An arginine on one of the target's helices projected into the site, offering a charged tip for hydrogen bonds and a long stem for packing. The target was a nucleotidyltransferase domain-containing protein from Phycisphaerales, and the binder a 117-residue nanobody, numbered sequentially along its chain. All structures were computed, and each reported change in binding reflects a prediction of that variant's interface, not a measurement.

Target: MGQRNNMLVINGVSFDLDAISSLCRRAGVVRAYLFGSILTDRFTPQSDVDILVETDADHRPGLLALGGLQMDLSELVGRTVHLSMLSGVPMEDRRRLLSGARVLDAA

Starting nanobody: QVQLAESGGGLVQPGGSLRLSCSASGGDLRIYYMGWYRQAPGKQRELVASISMLSSGSTNYADSVKGRFTISRDNVEKRVYLEMNNLKPEDTAVYYCNAATSRADYWGQGTQVTVSS

Predicted complex (target, then binder):
Amino acid sequence: MGQRNNMLVINGVSFDLDAISSLCRRAGVVRAYLFGSILTDRFTPQSDVDILVETDADHRPGLLALGGLQMDLSELVGRTVHLSMLSGVPMEDRRRLLSGARVLDAA
Amino acid sequence: QVQLAESGGGLVQPGGSLRLSCSASGGDLRIYYMGWYRQAPGKQRELVASISMLSSGSTNYADSVKGRFTISRDNVEKRVYLEMNNLKPEDTAVYYCNAATSRADYWGQGTQVTVSS
């Protein structure tokens, strides 16, 4: 039985975009991005995968919900995921961070 | 492809308790969330509770049921339970089991819960 996959592969890491989108939505995340070394030639087999998440101003997941999402994304991706919230990034740094980020968007 | 079987609904007096059960079977083995939604007549279907079927087992509840309802899972059997305590007339609805997979959400046939004095 084949399962159709909307997969993104970067630096040898596979991202199931449909599954990621569903996990994020259920945790209150409206958009997720890859950033950091995963998008560069400095990424190694020992590197964590950095994921930035954006939440609705009216739906702020607590630390427990974000910890659960990080754990589930790590399982789904097959390596350690480090989650950061866009709201936790200083305003002056957001444009630079996002300009280098890759949206994890399920079509 | 995924089939969901619900049970445990019924008629109960206010303040009473019910336990709903749902099991998943069928072809898509990658279920990452299971949970319960409900729909009362004339209203939209709303989330009641959900639980991760991945490592975290993280739970989510509607504000209206927090402290009264508890979702739990048996990941080996691909089964979830909703323990419903201190039931109120506004909990009256058809309760639908849901399973989220990478391909689609799947739904049970629904089980009626009626809270009436």

Initially, that arginine, Arg26, hydrogen-bonded to the binder's framework Tyr37. In CDR1, Tyr32 lay against target Ala19 and Ser22, and Tyr33 against Leu23 and Arg26. CDR2 met a second helical stretch, where Ser52, Ser55 and Ser56 hydrogen-bonded to target Asp72. CDR3 Arg103 rested on target Gln3. Each variant was built from, and compared with, the best design so far, the incumbent.

The R30N/Y32W/Y33F variant was predicted to be a weaker binder than the starting design. These CDR1 substitutions removed a charge, enlarged one ring and stripped the hydroxyl from another, disturbing residues that had covered target Ala19, Ser22, Leu23 and Arg26. No reliable pose emerged.

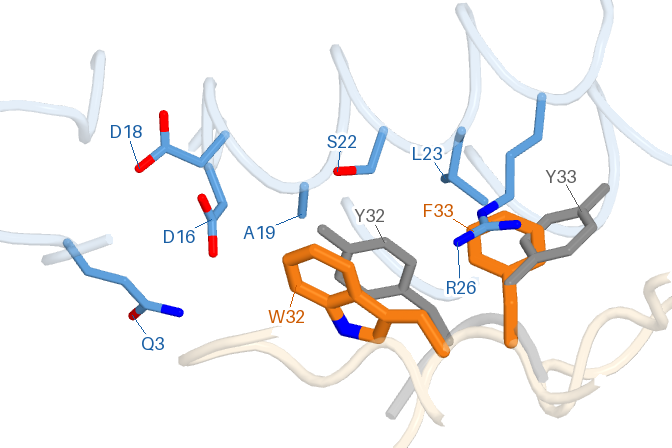
Y32W and Y33F near target Ala19, Ser22, Leu23 and Arg26, with old side chains gray, new ones orange and target residues blue. The close-ups each come from a single predicted structure, whose polar contacts are dashed; the text goes by what most predictions agree on, which may be fewer bonds.

In the model, S52V/L54K/A100G appeared to leave the binder worse at binding, and its placement was uncertain. Valine could not reproduce the hydrogen bond from Ser52 to target Asp72, and lysine put a charge where Leu54 had met target Leu23, Asp72 and Glu75. Either might have mattered, as might the flexibility of Gly100.

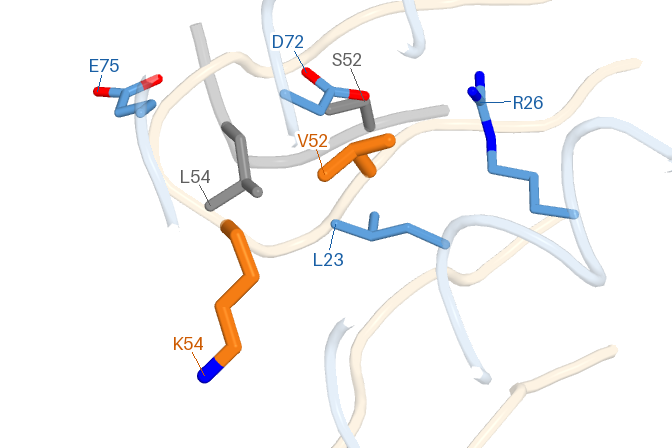
L54K and S52V with target Leu23, Arg26, Asp72 and Glu75.

With R30N alone, the predicted grip was looser than before. Binder Arg30 had only grazed target Leu76, so its contacts did not explain why the pose became unreliable. Since this substitution sufficed for a loss, the earlier CDR1 variant said little about Y32W or Y33F.

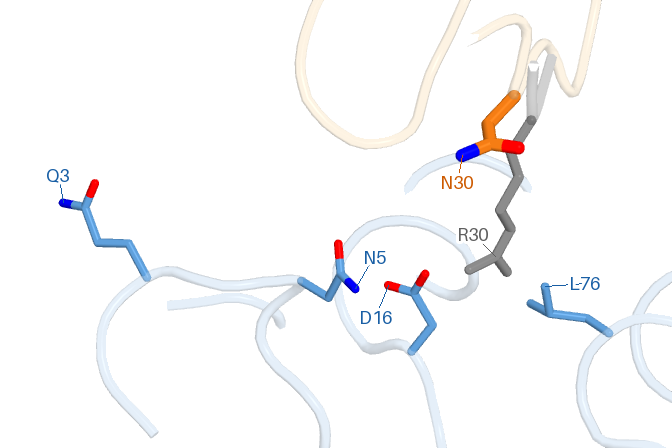
R30N with target Gln3, Asn5, Asp16 and Leu76.

S58L/A100E brought a possible gain in computed affinity, and both substitutions were carried forward. Two small, marginally engaged side chains gave way to longer ones. CDR2 Leu58 reached target Ala65, while CDR3 Glu100 formed a salt bridge with target Arg26 and a hydrogen bond to Ser22. Both pairings were chemically complementary, and neither was tested separately.

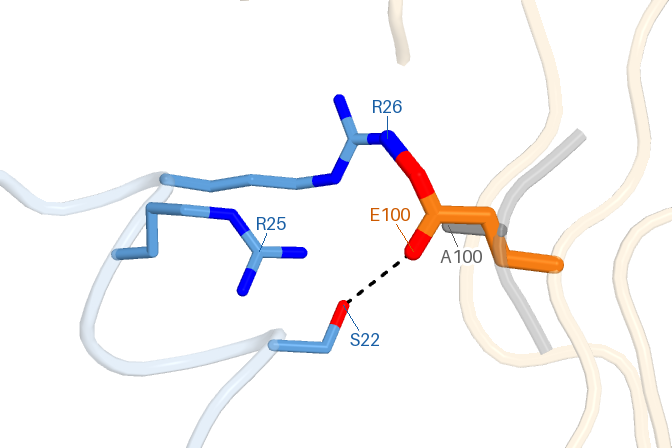
A100E with target Ser22, Arg25 and Arg26.

Predicted affinity after Y33A/L58F/S102A stood far below the incumbent's, with no dependable pose. Alanine removed most of the side chain covering target Leu23 and Arg26, and phenylalanine placed a rigid ring where Leu58 had met target Ala65. Binder Ser102 had merely brushed target Asp16.

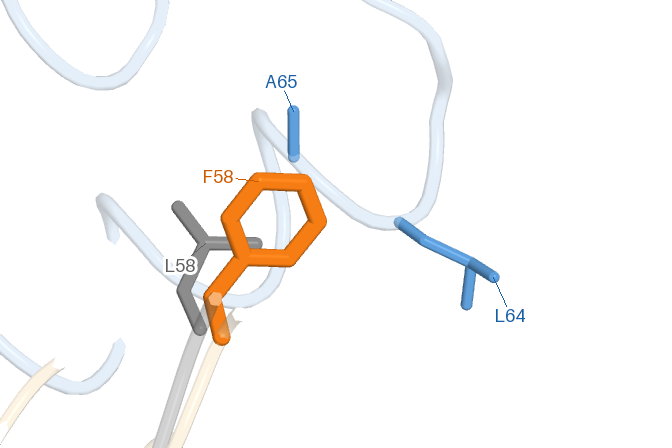
L58F with target Leu64 and Ala65.

The Y32I/S50P/S56T variant was modelled as a much weaker binder and could not be placed with confidence. Binder Tyr32 had rested on target Ala19, Ser50 had hydrogen-bonded to Arg26, and Ser56 to Asp72. Proline lacks a hydroxyl and constrains the backbone, while threonine's extra methyl may have crowded target Gly68.

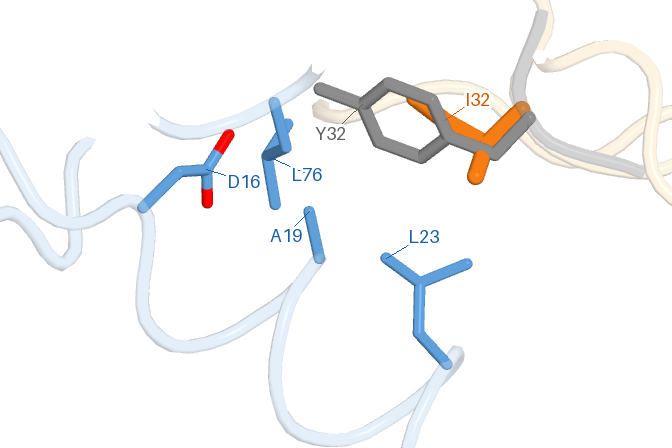
Y32I, laid onto the earlier design's pose, with target Asp16, Ala19, Leu23 and Leu76.

L54P/S102D appeared to leave the modelled binder far worse at binding. The pose was again unresolved. Binder Leu54 had lain against target Leu23, Asp72 and Glu75, and proline may have distorted CDR2 as well as reducing that packing. Asp102 also risked repulsion from target Asp16.

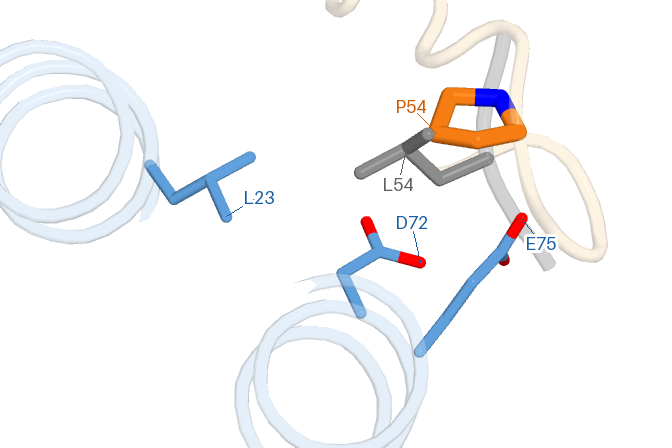
L54P, laid onto the earlier design's pose, with target Leu23, Asp72 and Glu75.

The S55K variant's predicted grip was about as tight as before, and the incumbent was retained. Lysine gave up the serine's side-chain hydrogen bond to target Glu75 but packed against Met71, and the backbone hydrogen bonds to Asp72 and Glu75 survived. The main chain seemed to do the essential work here.

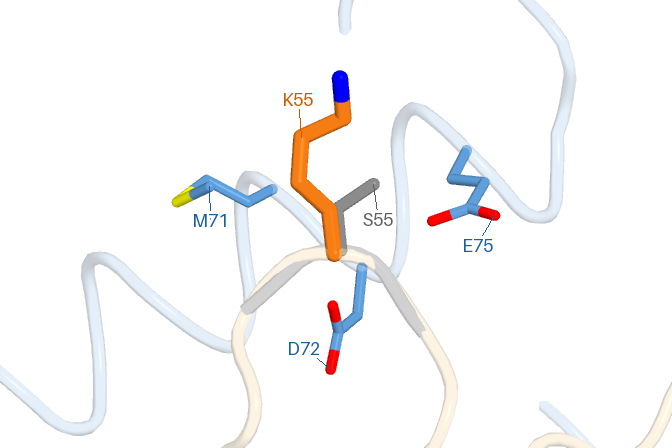
S55K with target Met71, Asp72 and Glu75.

L54G/L58F signalled a large loss of predicted affinity and yielded no trustworthy pose. Glycine removed the leucine side chain facing target Leu23, Asp72 and Glu75 and may have loosened CDR2. The bulkier Phe58, replacing the contact with target Ala65, could also have contributed.

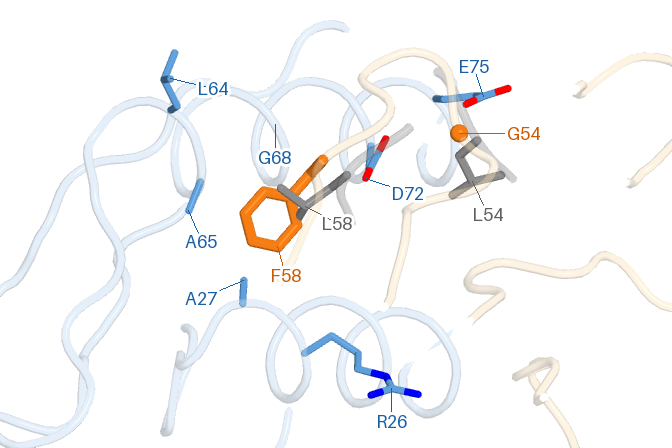
L58F and L54G with target Ala65, Gly68, Asp72 and Glu75.

After S56D/L58F/R103L, computed affinity fell well below the incumbent's, and the binder had no settled position. Asp56 replaced a hydrogen-bond partner of target Asp72 with a like charge, a plausible source of repulsion. Binder Arg103 had only skimmed target Arg4. L58F again accompanied a loss without being isolated.

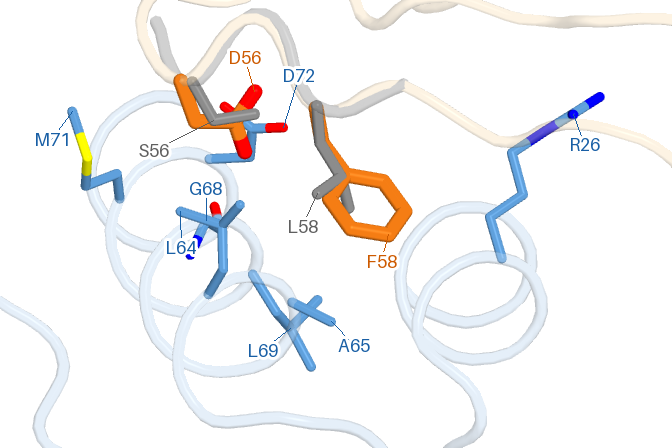
S56D and L58F, laid onto the earlier design's pose, with target Ala65, Gly68, Met71 and Asp72.

The Y33E/S102A/A104D variant was predicted to be a far weaker binder, lacking a credible pose. Glu33 might have paired with target Arg26, but it also brought a charge to the hydrophobic Leu23. Binder residues 102 and 104 had contributed little direct contact.

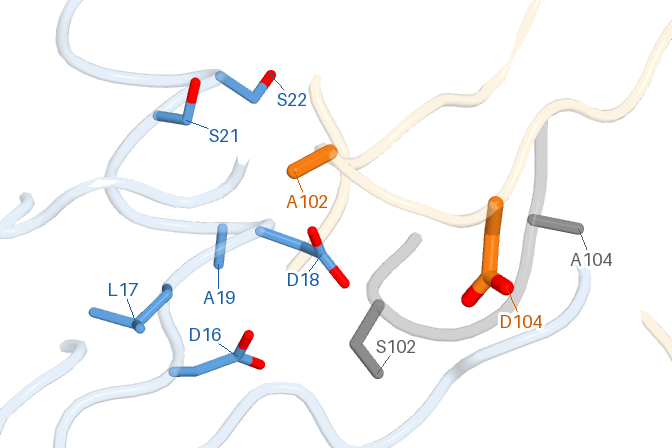
S102A and A104D, laid onto the earlier design's pose, with target Asp16, Asp18, Ala19 and Ser22.

In the model, Y33L left the binder better at binding, and it became the incumbent. Leucine preserved the packing on target Leu23 and Arg26 and added Ser22. Elsewhere, binder Tyr37 regained its hydrogen bond to Arg26, Ser55 met Met71, and Leu58 reached Ala27. A smaller but still substantial hydrophobic side chain may have let the surfaces settle closer.

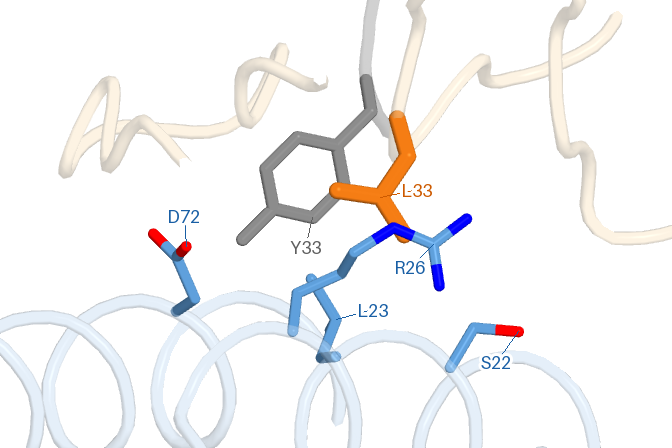
Y33L with target Ser22, Leu23, Arg26 and Asp72.

The L29S/S55K/T101D variant's predicted grip was tighter than before, and all three substitutions were kept. Asp101 made a backbone hydrogen bond with target Arg4, where threonine had had no stable contact. Lys55 packed against target Met71 and Glu75, while residue 29 remained unengaged. Binder Arg30 gained a salt bridge to Glu75, although Leu54 left target Leu23 and binder Asp63 lost its hydrogen bond to His59. S55K had been neutral in an earlier background, but the credit could not be assigned.

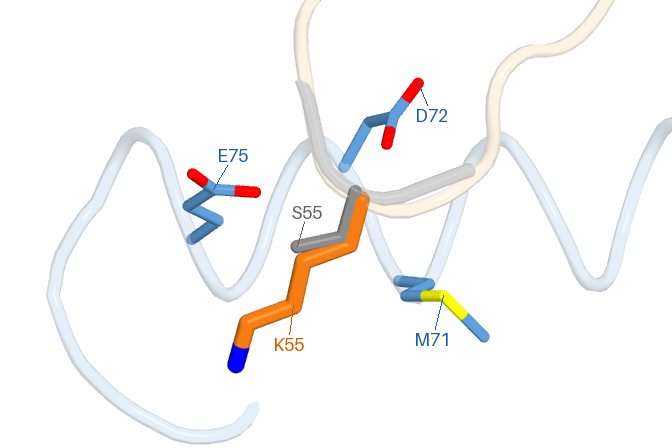
S55K with target Met71, Asp72 and Glu75.

S52R/L54A/R103Q pointed to a steep drop in predicted affinity, with no convincing pose. Arginine could in principle pair with target Asp72, but may have been too long for the space Ser52 occupied. Ala54 offered less surface to Asp72 and Glu75, and Gln103 replaced a residue whose backbone had bonded to that of target Arg4.

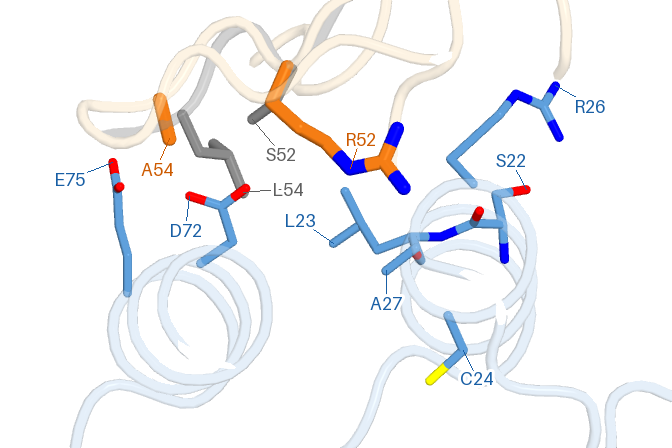
S52R and L54A, laid onto the earlier design's pose, with target Leu23, Arg26, Asp72 and Glu75.

Modelled affinity after L33H/S56G/Y106G stood far below the incumbent's, and the binder adopted a different pose. His33 lay against target His82 and hydrogen-bonded to the Leu83 backbone, while Gly56 grazed Leu63 and Met85. Binder residue 106 lost its slight contact with target Met1. Losing both the leucine's packing and the serine's hydroxyl plausibly destabilized the original arrangement.

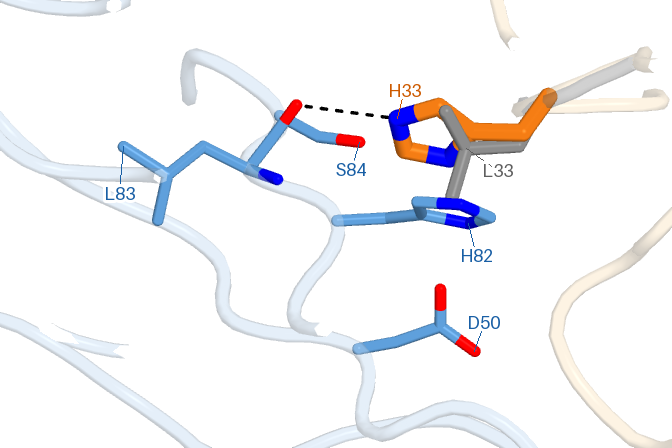
L33H, with the old binder laid onto the new pose, near target Asp50, His82, Leu83 and Ser84.

The D101T/S102A/A104D variant was computed to be a much weaker binder. Asp104 gained a hydrogen bond to the backbone of target Gly2, and Ala102 remained peripheral. However, Thr101 lost hold of target Arg4, as did binder Tyr32 and Glu100. The new contact apparently could not offset that network's loss.

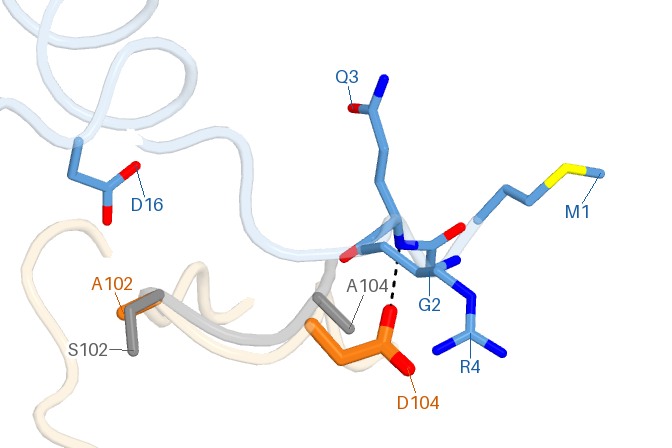
A104D and S102A with target Met1, Gly2, Gln3, Arg4 and Asp16.

D101Y/R103Y appeared to leave the binder far worse at binding in the model. Both positions lost their backbone hydrogen bonds with target Arg4, and the salt bridge from binder Glu100 to Arg4 disappeared. Tyr103 only brushed target Gly2 and Gln3. Both variants that replaced Asp101 thus weakened the hold on Arg4, suggesting a supporting role, though neither isolated it.

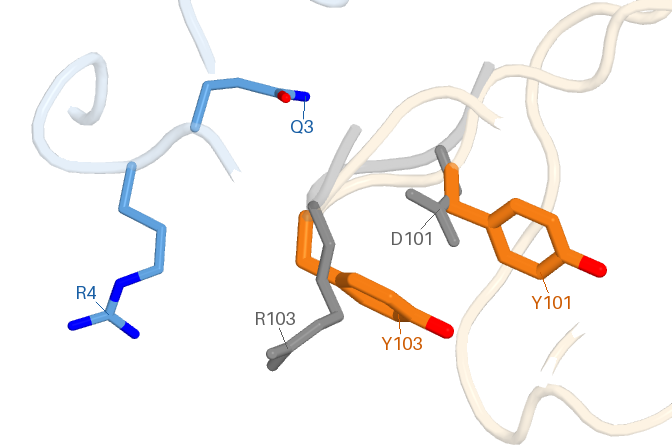
R103Y and D101Y with target Gln3 and Arg4.

The best design overall carried L29S/Y33L/S55K/S58L/A100E/T101D. It was predicted to bind far better than the starting nanobody, through a confidently modelled interface.

Final nanobody: QVQLAESGGGLVQPGGSLRLSCSASGGDSRIYLMGWYRQAPGKQRELVASISMLKSGLTNYADSVKGRFTISRDNVEKRVYLEMNNLKPEDTAVYYCNAEDSRADYWGQGTQVTVSS

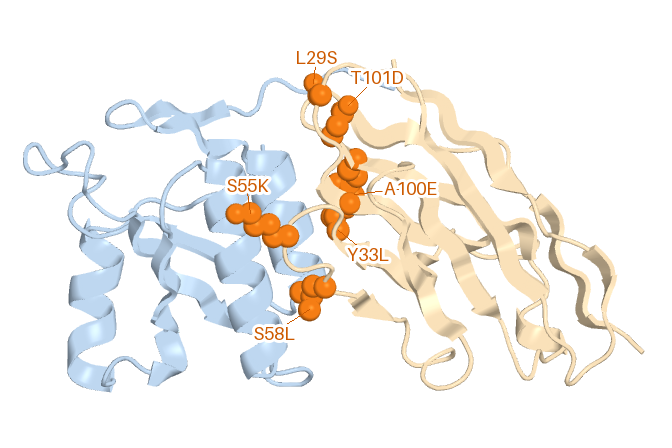
The final complex, with the target pale blue, the binder pale orange and side chains that differ from the start as orange spheres.

The predictions favored a binder that surrounded the target's Arg26 and Arg4 with acidic and hydroxyl groups. Binder Glu100 bridged both, supported at Arg26 by Tyr37 and Ser50, and at Arg4 by Tyr32, Asp105 and backbone bonds involving Asp101 and Arg103. The target's acidic helix suited small hydroxyl side chains at binder positions 52 and 56 for Asp72, and arginine at 30 for Glu75. Position 55 accepted serine or lysine. Leucine suited the packing positions: 33 against target Ser22, Leu23 and Arg26, 54 against Asp72 and Glu75, and 58 against Ala27 and Ala65.

The predictions disfavored asparagine at binder position 30 and, less certainly because the substitutions came in groups, tiny or polar residues at 33, phenylalanine at 58, proline in CDR2, and replacement of Ser52, Leu54, Ser56 or Asp101.